Designing a minibinder against a Sphingomonas terminase-like protein

The target is a phage terminase large subunit-like protein from Sphingomonas, possibly a single domain of it.

Target sequence: MLTGDDAIARIKLCTATGGQVLGVDGIEIAAEGHVGRLDLILDLSARAITPEAAGQEAIGFVGAHAADNILFDVVTGHPEDVA

Starting binder sequence: SRREENERMMAVLRRLISVVDANLAAATSPGVIEFLEQIRAFLGVRLRRIEHQGEPRESLRQIREQLVRSAAKSGHSDAVQPILDHIPQ

Folding the sequences together gives this model.
């Protein structure tokens, strides 16, 4: 789980190395632990988009929802032939 | 084993997504449609995490609790029930 800035950095690295951002999950920091937010989910895995377009959309999502009490989990996949 | 547990959780998540898709096909209320789309995204990201990273984010019990809480908060407890019925205890 990452701050907004660290999540954006992770997304940029993923895209620069040819990886696909599949989704971003927003997580609220609460007194009794971390709580998932259904209104803070970006699912890119069902969309026919390029790695670069997925990265740009994920960066926009993180930037729009970044806050002191919100962490992000970035889900990535990588092509099998990433040698 | 971890691999067998991951495979079982992925199978449940795929089934839950199928239930959500069936309910979306029948839904007519824009609010219910939006809520079901949020559930679909929530389940999808968790499924992809296991498929590509090998690490579940939560247990199925925790997923159930999150869905119950979110449905109650948004006033969609009736819409979430078909999904909850397919989550093993």
């Amino acid at each position: 789980m990452l701050t907004g800035d660290d999540a954006i950095a992770r997304i940029k690295l993923c895209t620069a190395t040819g990886g696909q951002v599949l989704g971003v999950d927003g997580i609220e920091i609460a007194a009794e632990g971390h709580v998932g937010r259904l209104d803070l989910i970006l699912d890119l895995s069902a969309r026919a988009i390029t790695p670069e377009a997925a990265g740009q959309e994920a960066i926009g999502f993180v930037g729009a929802h970044a806050a002191d009490n919100i962490l992000f989990d970035v889900v990535t996949g990588h092509p099998e032939d990433v040698a | 084993s971890r691999r067998e547990e991951n495979e079982r959780m992925m199978a449940v998540l795929r089934r839950l997504i199928s239930v959500v898709d069936a309910n979306l096909a029948a839904a007519t209320s824009p609010g219910v449609i939006e809520f079901l789309e949020q559930i679909r995204a929530f389940l999808g990201v968790r499924l992809r995490r296991i498929e590509h990273q090998g690490e579940p984010r939560e247990s199925l019990r925790q997923i159930r609790e999150q869905l119950v809480r979110s449905a109650a908060k948004s006033g969609h407890s009736d819409a979430v029930q078909p999904i909850l019925d397919h989550i093993p205890q």

Nothing here has been tested at the bench: the structures and all effects on binding are predictions from a model.

We begin with A41T, which is expected to reduce affinity. Ala41, in the binder's second helix, rests against the target's Ile41, whereas threonine finds no steady partner. The binder shifts, trading some contacts for others, and its Arg49 moves from the target's Asp73 to Asp25. A branched, polar side chain probably fits this small hydrophobic contact less well than a methyl group does. The starting design remains the parent, the design on which the next substitution is made.

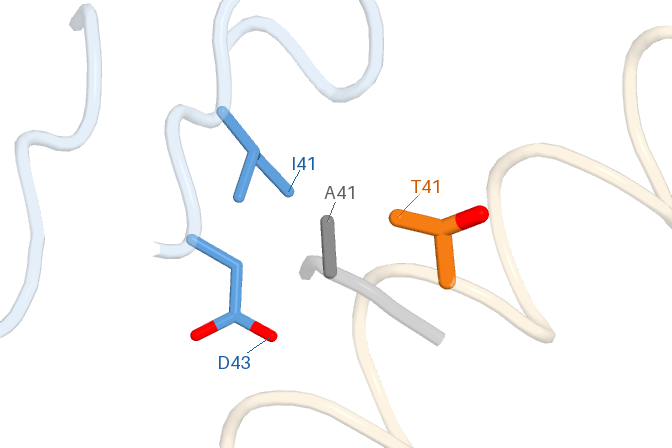
A41T beside the target's Ile41 and Asp43, with the old side chain in gray, the new one in orange and target residues in blue. Dashes in these pictures mark polar contacts in a single prediction; a bond that most other predictions lack is treated as absent in the text.

The second step is Q66T, and predicted binding is improved. In the binder's third helix, Gln66 only grazes the target's Gly36. Threonine settles against it, and the binder's Arg69 gains a hydrogen bond to the backbone of that same glycine. Glycine leaves its main chain exposed, so a compact neighbor may be able to nestle there more readily than a long, flexible one. This design becomes the parent.

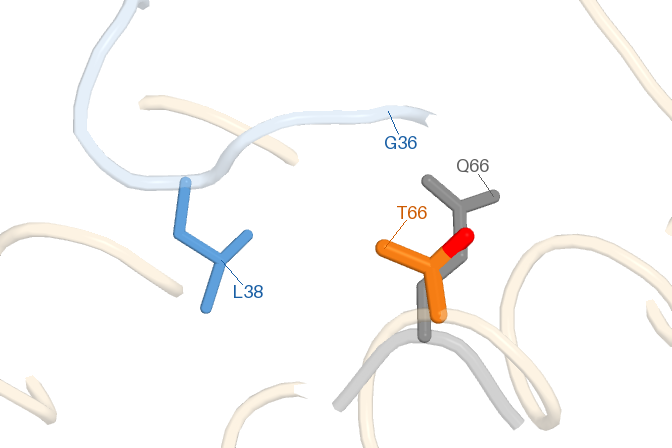
Q66T with the target's Gly36 and Leu38.

Next comes F42Y, which is far inferior by the score. Both rings, in the second helix, lie against the target's Leu38 and Ile41, and the only contact lost is the hydrogen bond from the binder's Arg69. A hydroxyl can be costly near hydrophobic side chains, but the contacts do not explain so large a drop. We keep the parent.

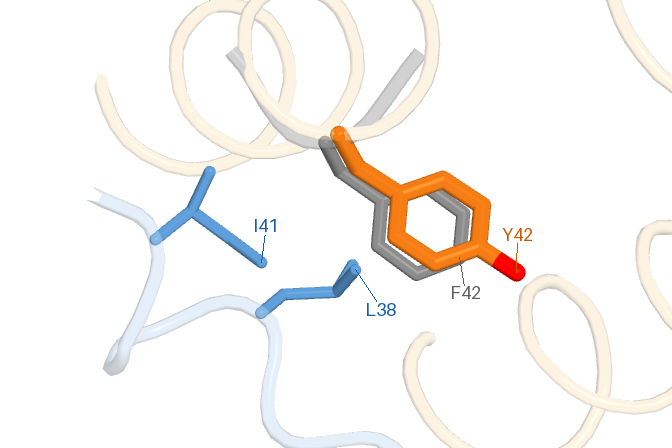
F42Y with the target's Leu38 and Ile41.

With R46Q, one turn along the helix, predicted binding is greatly reduced. The binder's Arg46 forms a salt bridge with the target's Asp25, and glutamine offers only a neutral hydrogen bond in its place. The binder's Arg49 picks up a salt bridge to Asp25, while Arg69 again loses its hydrogen bond. Giving up a positive charge beside an acidic surface may be costly in this parent, and the substitution is dropped.

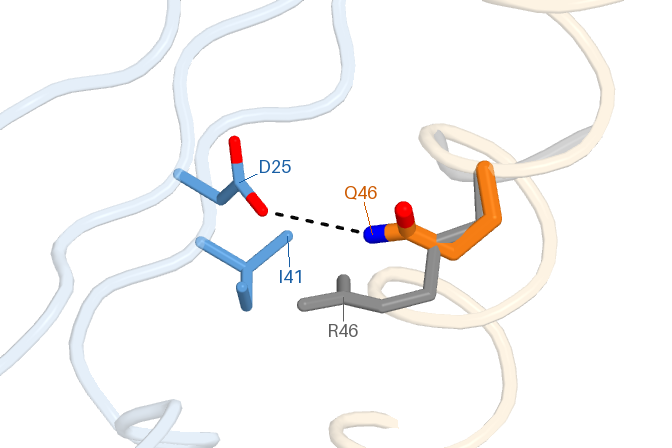
R46Q with the target's Asp25 and Ile41.

Q53E is expected to reduce affinity sharply. Near the end of the second helix, Gln53 lies against the target's Val75 and hydrogen bonds to the backbone of Thr76. Glutamate keeps that bond and adds a salt bridge to the target's Arg10, but it leaves Val75, and the binder's Arg69 bond disappears too. The lost packing may matter more than the new charge pair. The parent stays as it is.

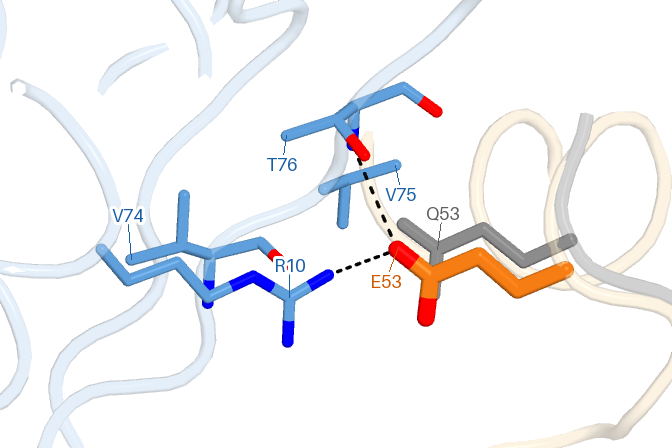
Q53E with the target's Arg10, Val74, Val75 and Thr76.

Step six combines F42Y+G44T+R46Q, and the result is superior by the score. Tyr42 still covers the target's Leu38 and Ile41, and Gln46 hydrogen bonds to Asp25. The new element is Thr44, which presses against the target's Asp43 where glycine hardly reached. The binder's Val45 also gains contact with the target's Gly23, although its Leu67 leaves Leu38 and its Arg69 bond is lost.

Notice that two of these substitutions were each strongly unfavorable alone. Replacing glycine adds surface and may steady the helix, but G44T is never tried by itself, so the credit belongs to the combination. Since the Arg69 bond is missing here as well, its loss is a weak explanation for the earlier drops. All three substitutions go into the new parent.

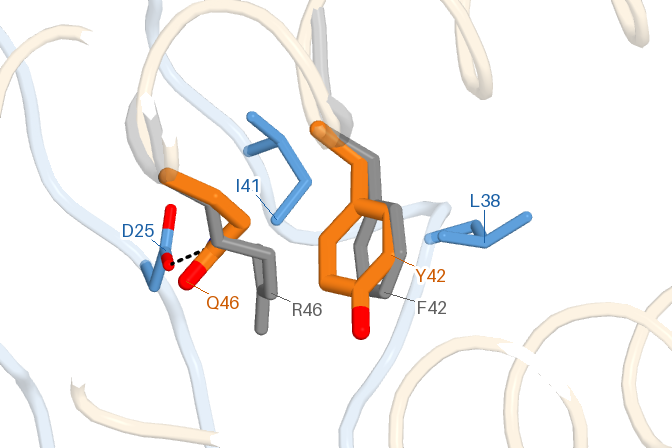
F42Y and R46Q with the target's Asp25, Leu38 and Ile41.

T44S leaves predicted binding essentially unchanged. Removing the methyl group exchanges packing against the target's Asp43 for hydrogen bonds to Asp43 and Ser45. This polar patch seems to accept either small hydroxyl side chain, and the parent keeps its threonine.

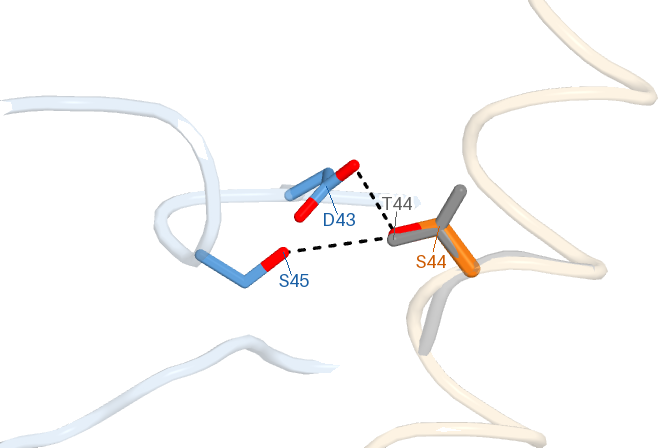
T44S with the target's Asp43 and Ser45.

Now take F35A+Q38H+R69Y, for which predicted binding is much reduced. In the second helix, Ala35 loses the faint contact that phenylalanine had with the target's Leu38, while His38 keeps glutamine's contact with Leu38 and extends to Asp39. In the third helix, Tyr69 lies on the target's Val35, as arginine did. Elsewhere, the binder's Arg49 gains a bridge to Asp25 and its Val45 leaves Gly23. These modest changes hardly account for the result. Removing a large phenylalanine might weaken the binder's own fold, but we cannot separate the three substitutions, and none is kept.

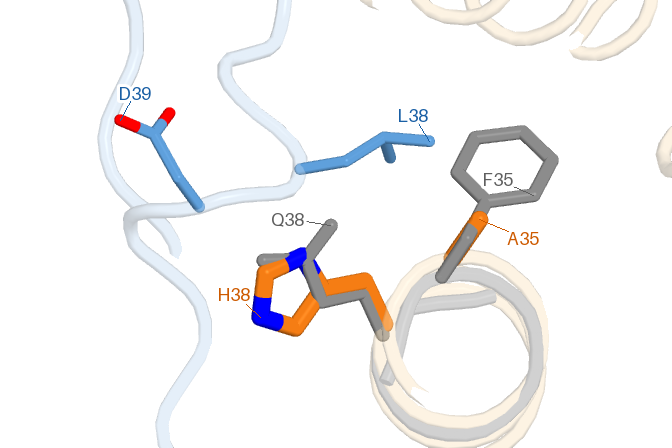
Q38H and F35A with the target's Leu38 and Asp39.

The ninth step, I39V+T44V+Q53P, is inferior by the score, and by a wide margin. The model cannot place this binder on the target with confidence, so we have no new contacts to read. In the parent, Ile39 brushes the target's Leu38, Thr44 meets Asp43, and Gln53 engages Val75 and Thr76. Proline cannot donate a hydrogen bond and tends to disrupt helices, which makes it a plausible suspect, though both valines also change the same helix. The parent stands.

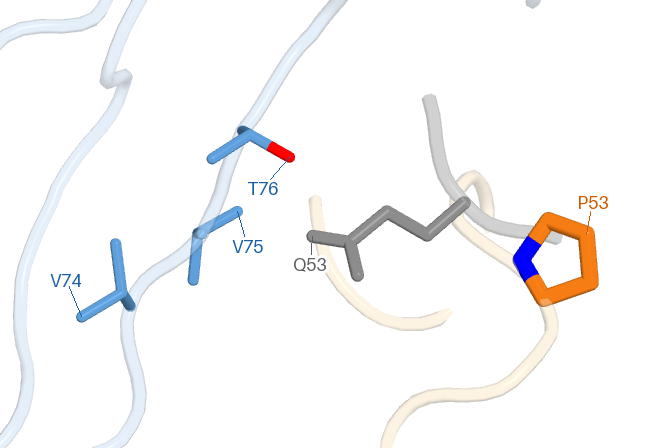
Q53P with the target's Val74, Val75 and Thr76.

Q38K+Q53E+R57Q is expected to reduce affinity. Lys38 preserves the contact with the target's Leu38, and this time Glu53 holds both Val75 and the Thr76 backbone. The clearest change is in the loop after the second helix. There the parent's Arg57 bridges the target's Asp25 and Asp73 and lies against Ile27, whereas glutamine contacts only Asp73, with a neutral hydrogen bond. The binder's Arg49 also switches from Asp73 to Asp25, its Val45 leaves Gly23 and Val75, and its Leu67 regains Leu38. Weaker pairing with the two aspartates is a reasonable reading, though no variant isolates it. We return to the parent.

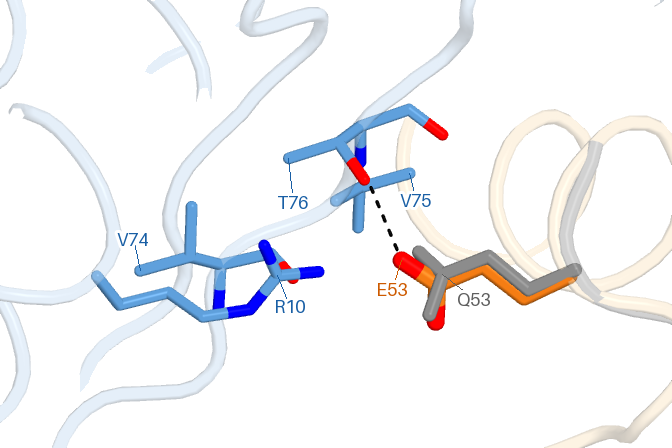
Q53E with the target's Arg10, Val74, Val75 and Thr76.

For Q38D+I39F+V45R, predicted binding is heavily reduced. Asp38 largely withdraws from the target's Leu38 as the binder's Phe39 and Phe35 move onto it. Arg45, in the middle of the interface, keeps valine's contacts, reaches the target's Ile41, and forms salt bridges with Asp25 and Asp43. Yet the binder's Ala41 and Thr44 lose their packing, and Gln53 loses its backbone hydrogen bond. The larger side chains may be propping the helix away from the target, a cost that extra salt bridges need not repay. This set is discarded.

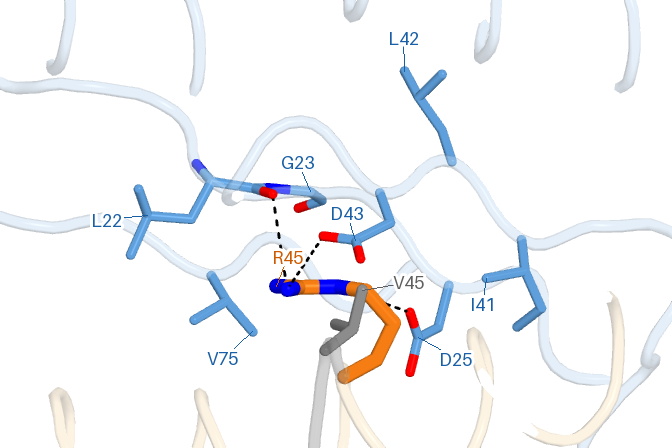
V45R with the target's Leu22, Gly23, Asp25, Ile41, Leu42, Asp43 and Val75.

Step twelve, H52F+E65R+S70G, is expected to enhance affinity. Phe52 keeps histidine's contacts with the target's Leu22 and Gly77, though not with Val82, and a nonpolar ring plausibly suits the leucine better. In the third helix, Arg65 lightly touches the target's Glu32 and Val35, where glutamate had no steady contact, and the reversed charge may suit this acidic target. Gly70 eases away from the target's Leu38 while the binder's Leu67 comes back onto it. Any of these could contribute, and all three substitutions pass into the new parent.

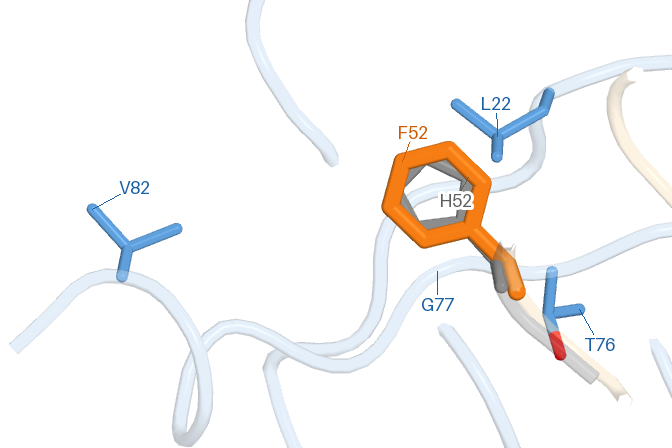
H52F with the target's Leu22, Thr76, Gly77 and Val82.

After E34K+Q53E+L60P, predicted binding is about the same. Binder positions 34 and 60 have no steady contact with the target before or after. Glu53 bridges to the target's Arg10 while holding both Val75 and the Thr76 backbone. The binder's Arg49 adds a bridge to Asp25, and its Arg65 settles on Val35. Glutamate at position 53 can therefore be tolerated in some company, perhaps helped by keeping the Val75 contact. With no clear gain, the parent is retained.

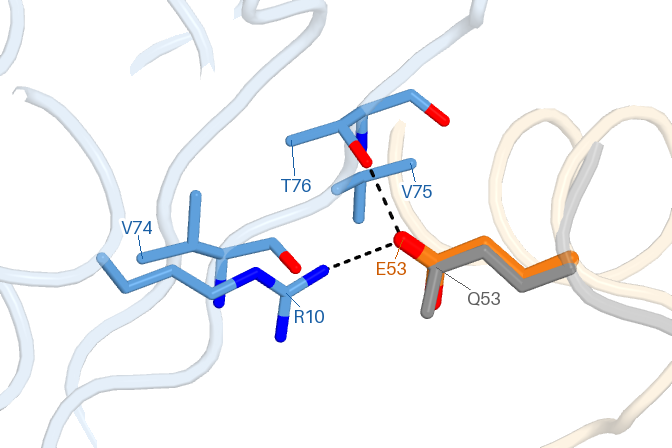
Q53E with the target's Arg10, Val74, Val75 and Thr76.

Q53T is inferior by the score. Threonine only skims the target's Leu22, Val75 and Thr76, losing both the packing and the backbone hydrogen bond of glutamine. The binder's Arg49 and Phe52 find additional partners, but its Ala41, Thr44 and Gln46 lose theirs. Threonine is probably too short to secure this end of the helix, so Gln53 stays.

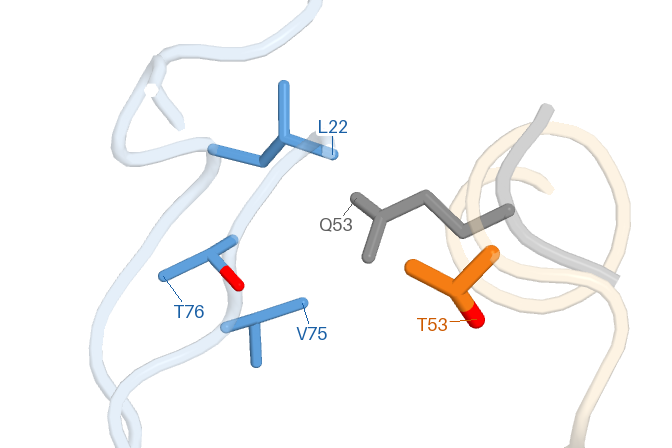
Q53T with the target's Leu22, Val75 and Thr76, the old binder being laid onto the new pose.

With V45I, predicted binding is effectively unchanged. In this parent, valine touches the target's Asp43 and Val75, while isoleucine touches Gly23, Asp25 and Asp43. The binder's Arg65 also gains a hydrogen bond to the backbone of the target's Glu32. There seems to be room for one more carbon but little reward for it, and valine is kept.

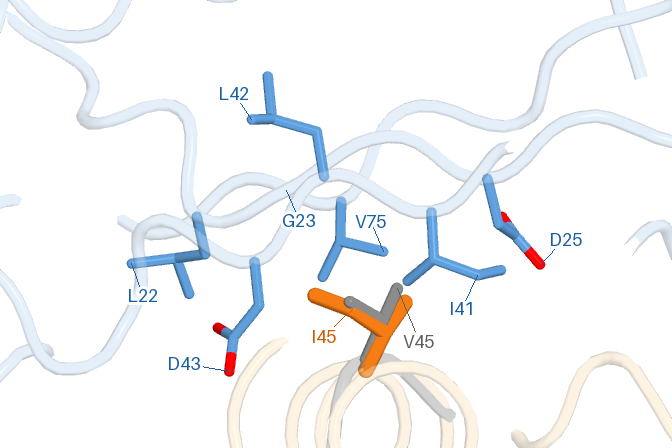
V45I with the target's Leu22, Gly23, Asp25, Ile41, Leu42, Asp43 and Val75.

F35Q+F52V+Q53L is expected to reduce affinity substantially. Gln35 grazes the target's Leu38 much as phenylalanine did. Val52, however, gives up Leu22 and Gly77 for Val82, and Leu53 turns to Leu22, with no side-chain group able to bond to the Thr76 backbone. The binder shifts, and its Ala41, Thr44 and Gln46 lose their contacts. Its Arg49 gains a bridge to the target's Asp25, but its Glu58 also comes close to that aspartate, pairing like charges. Altering two neighboring anchors together probably unseats the helix, and the parent is kept.

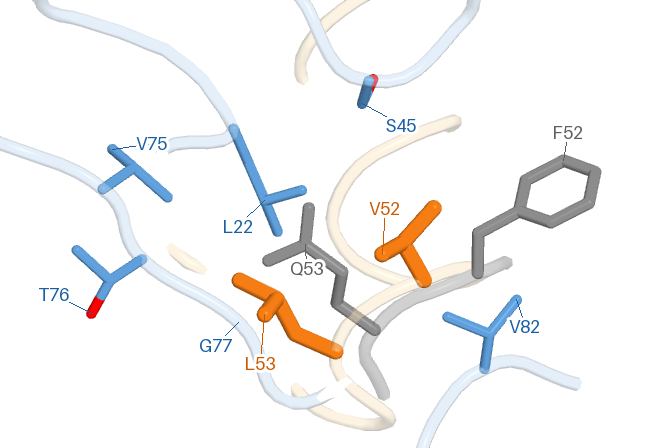
F52V and Q53L with the target's Leu22, Ser45, Val75, Thr76, Gly77 and Val82, the old binder being laid onto the new pose.

The best design overall is the one from step twelve, carrying F42Y+G44T+R46Q+H52F+E65R+Q66T+S70G. It is far superior to the starting design by the score, and its interface is predicted with confidence.

Final binder sequence: SRREENERMMAVLRRLISVVDANLAAATSPGVIEFLEQIRAYLTVQLRRIEFQGEPRESLRQIRRTLVRGAAKSGHSDAVQPILDHIPQ

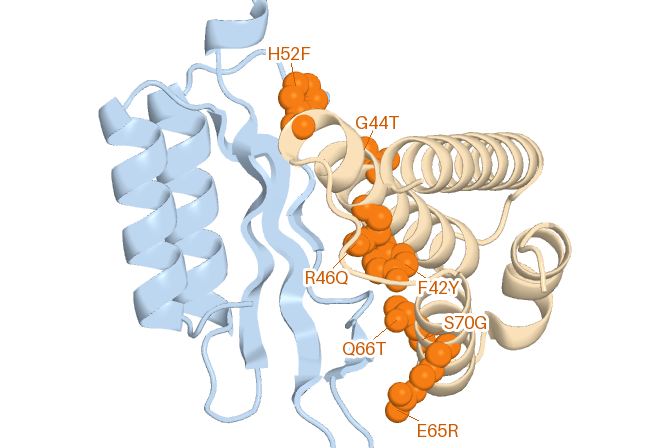
The whole final complex, with the target in pale blue, the binder in pale orange and the side chains that differ from the start as orange spheres.

So what does this target want? The predictions favor a binder whose second helix carries most of the interface. It has a small Ala41 against the target's Ile41, an aromatic residue at 42 over Leu38 and Ile41, a small hydroxyl side chain at 44 beside Asp43, and valine or isoleucine at 45. Tyr42 and Gln46 are favored only as a set with the change at 44. Farther along, the preferred design has a ring at 52 against the target's Leu22 and Gly77, and a glutamine at 53 long enough to reach both Val75 and the Thr76 backbone. The binder's Arg49 and Arg57 supply positive charge to the target's Asp73 and Asp25. From the third helix, a compact Thr66 suits the target's Gly36, with the binder's Leu67 on Leu38 alongside.

The predictions argue against threonine at binder position 41 and against shortening the side chain at 53. Less certainly, because these came in combinations, they discourage bulk at 45, a small residue at 52, proline at 53 and loss of the charge at 57. Throughout, they favor keeping the second helix seated along its length over adding salt bridges at the expense of that fit.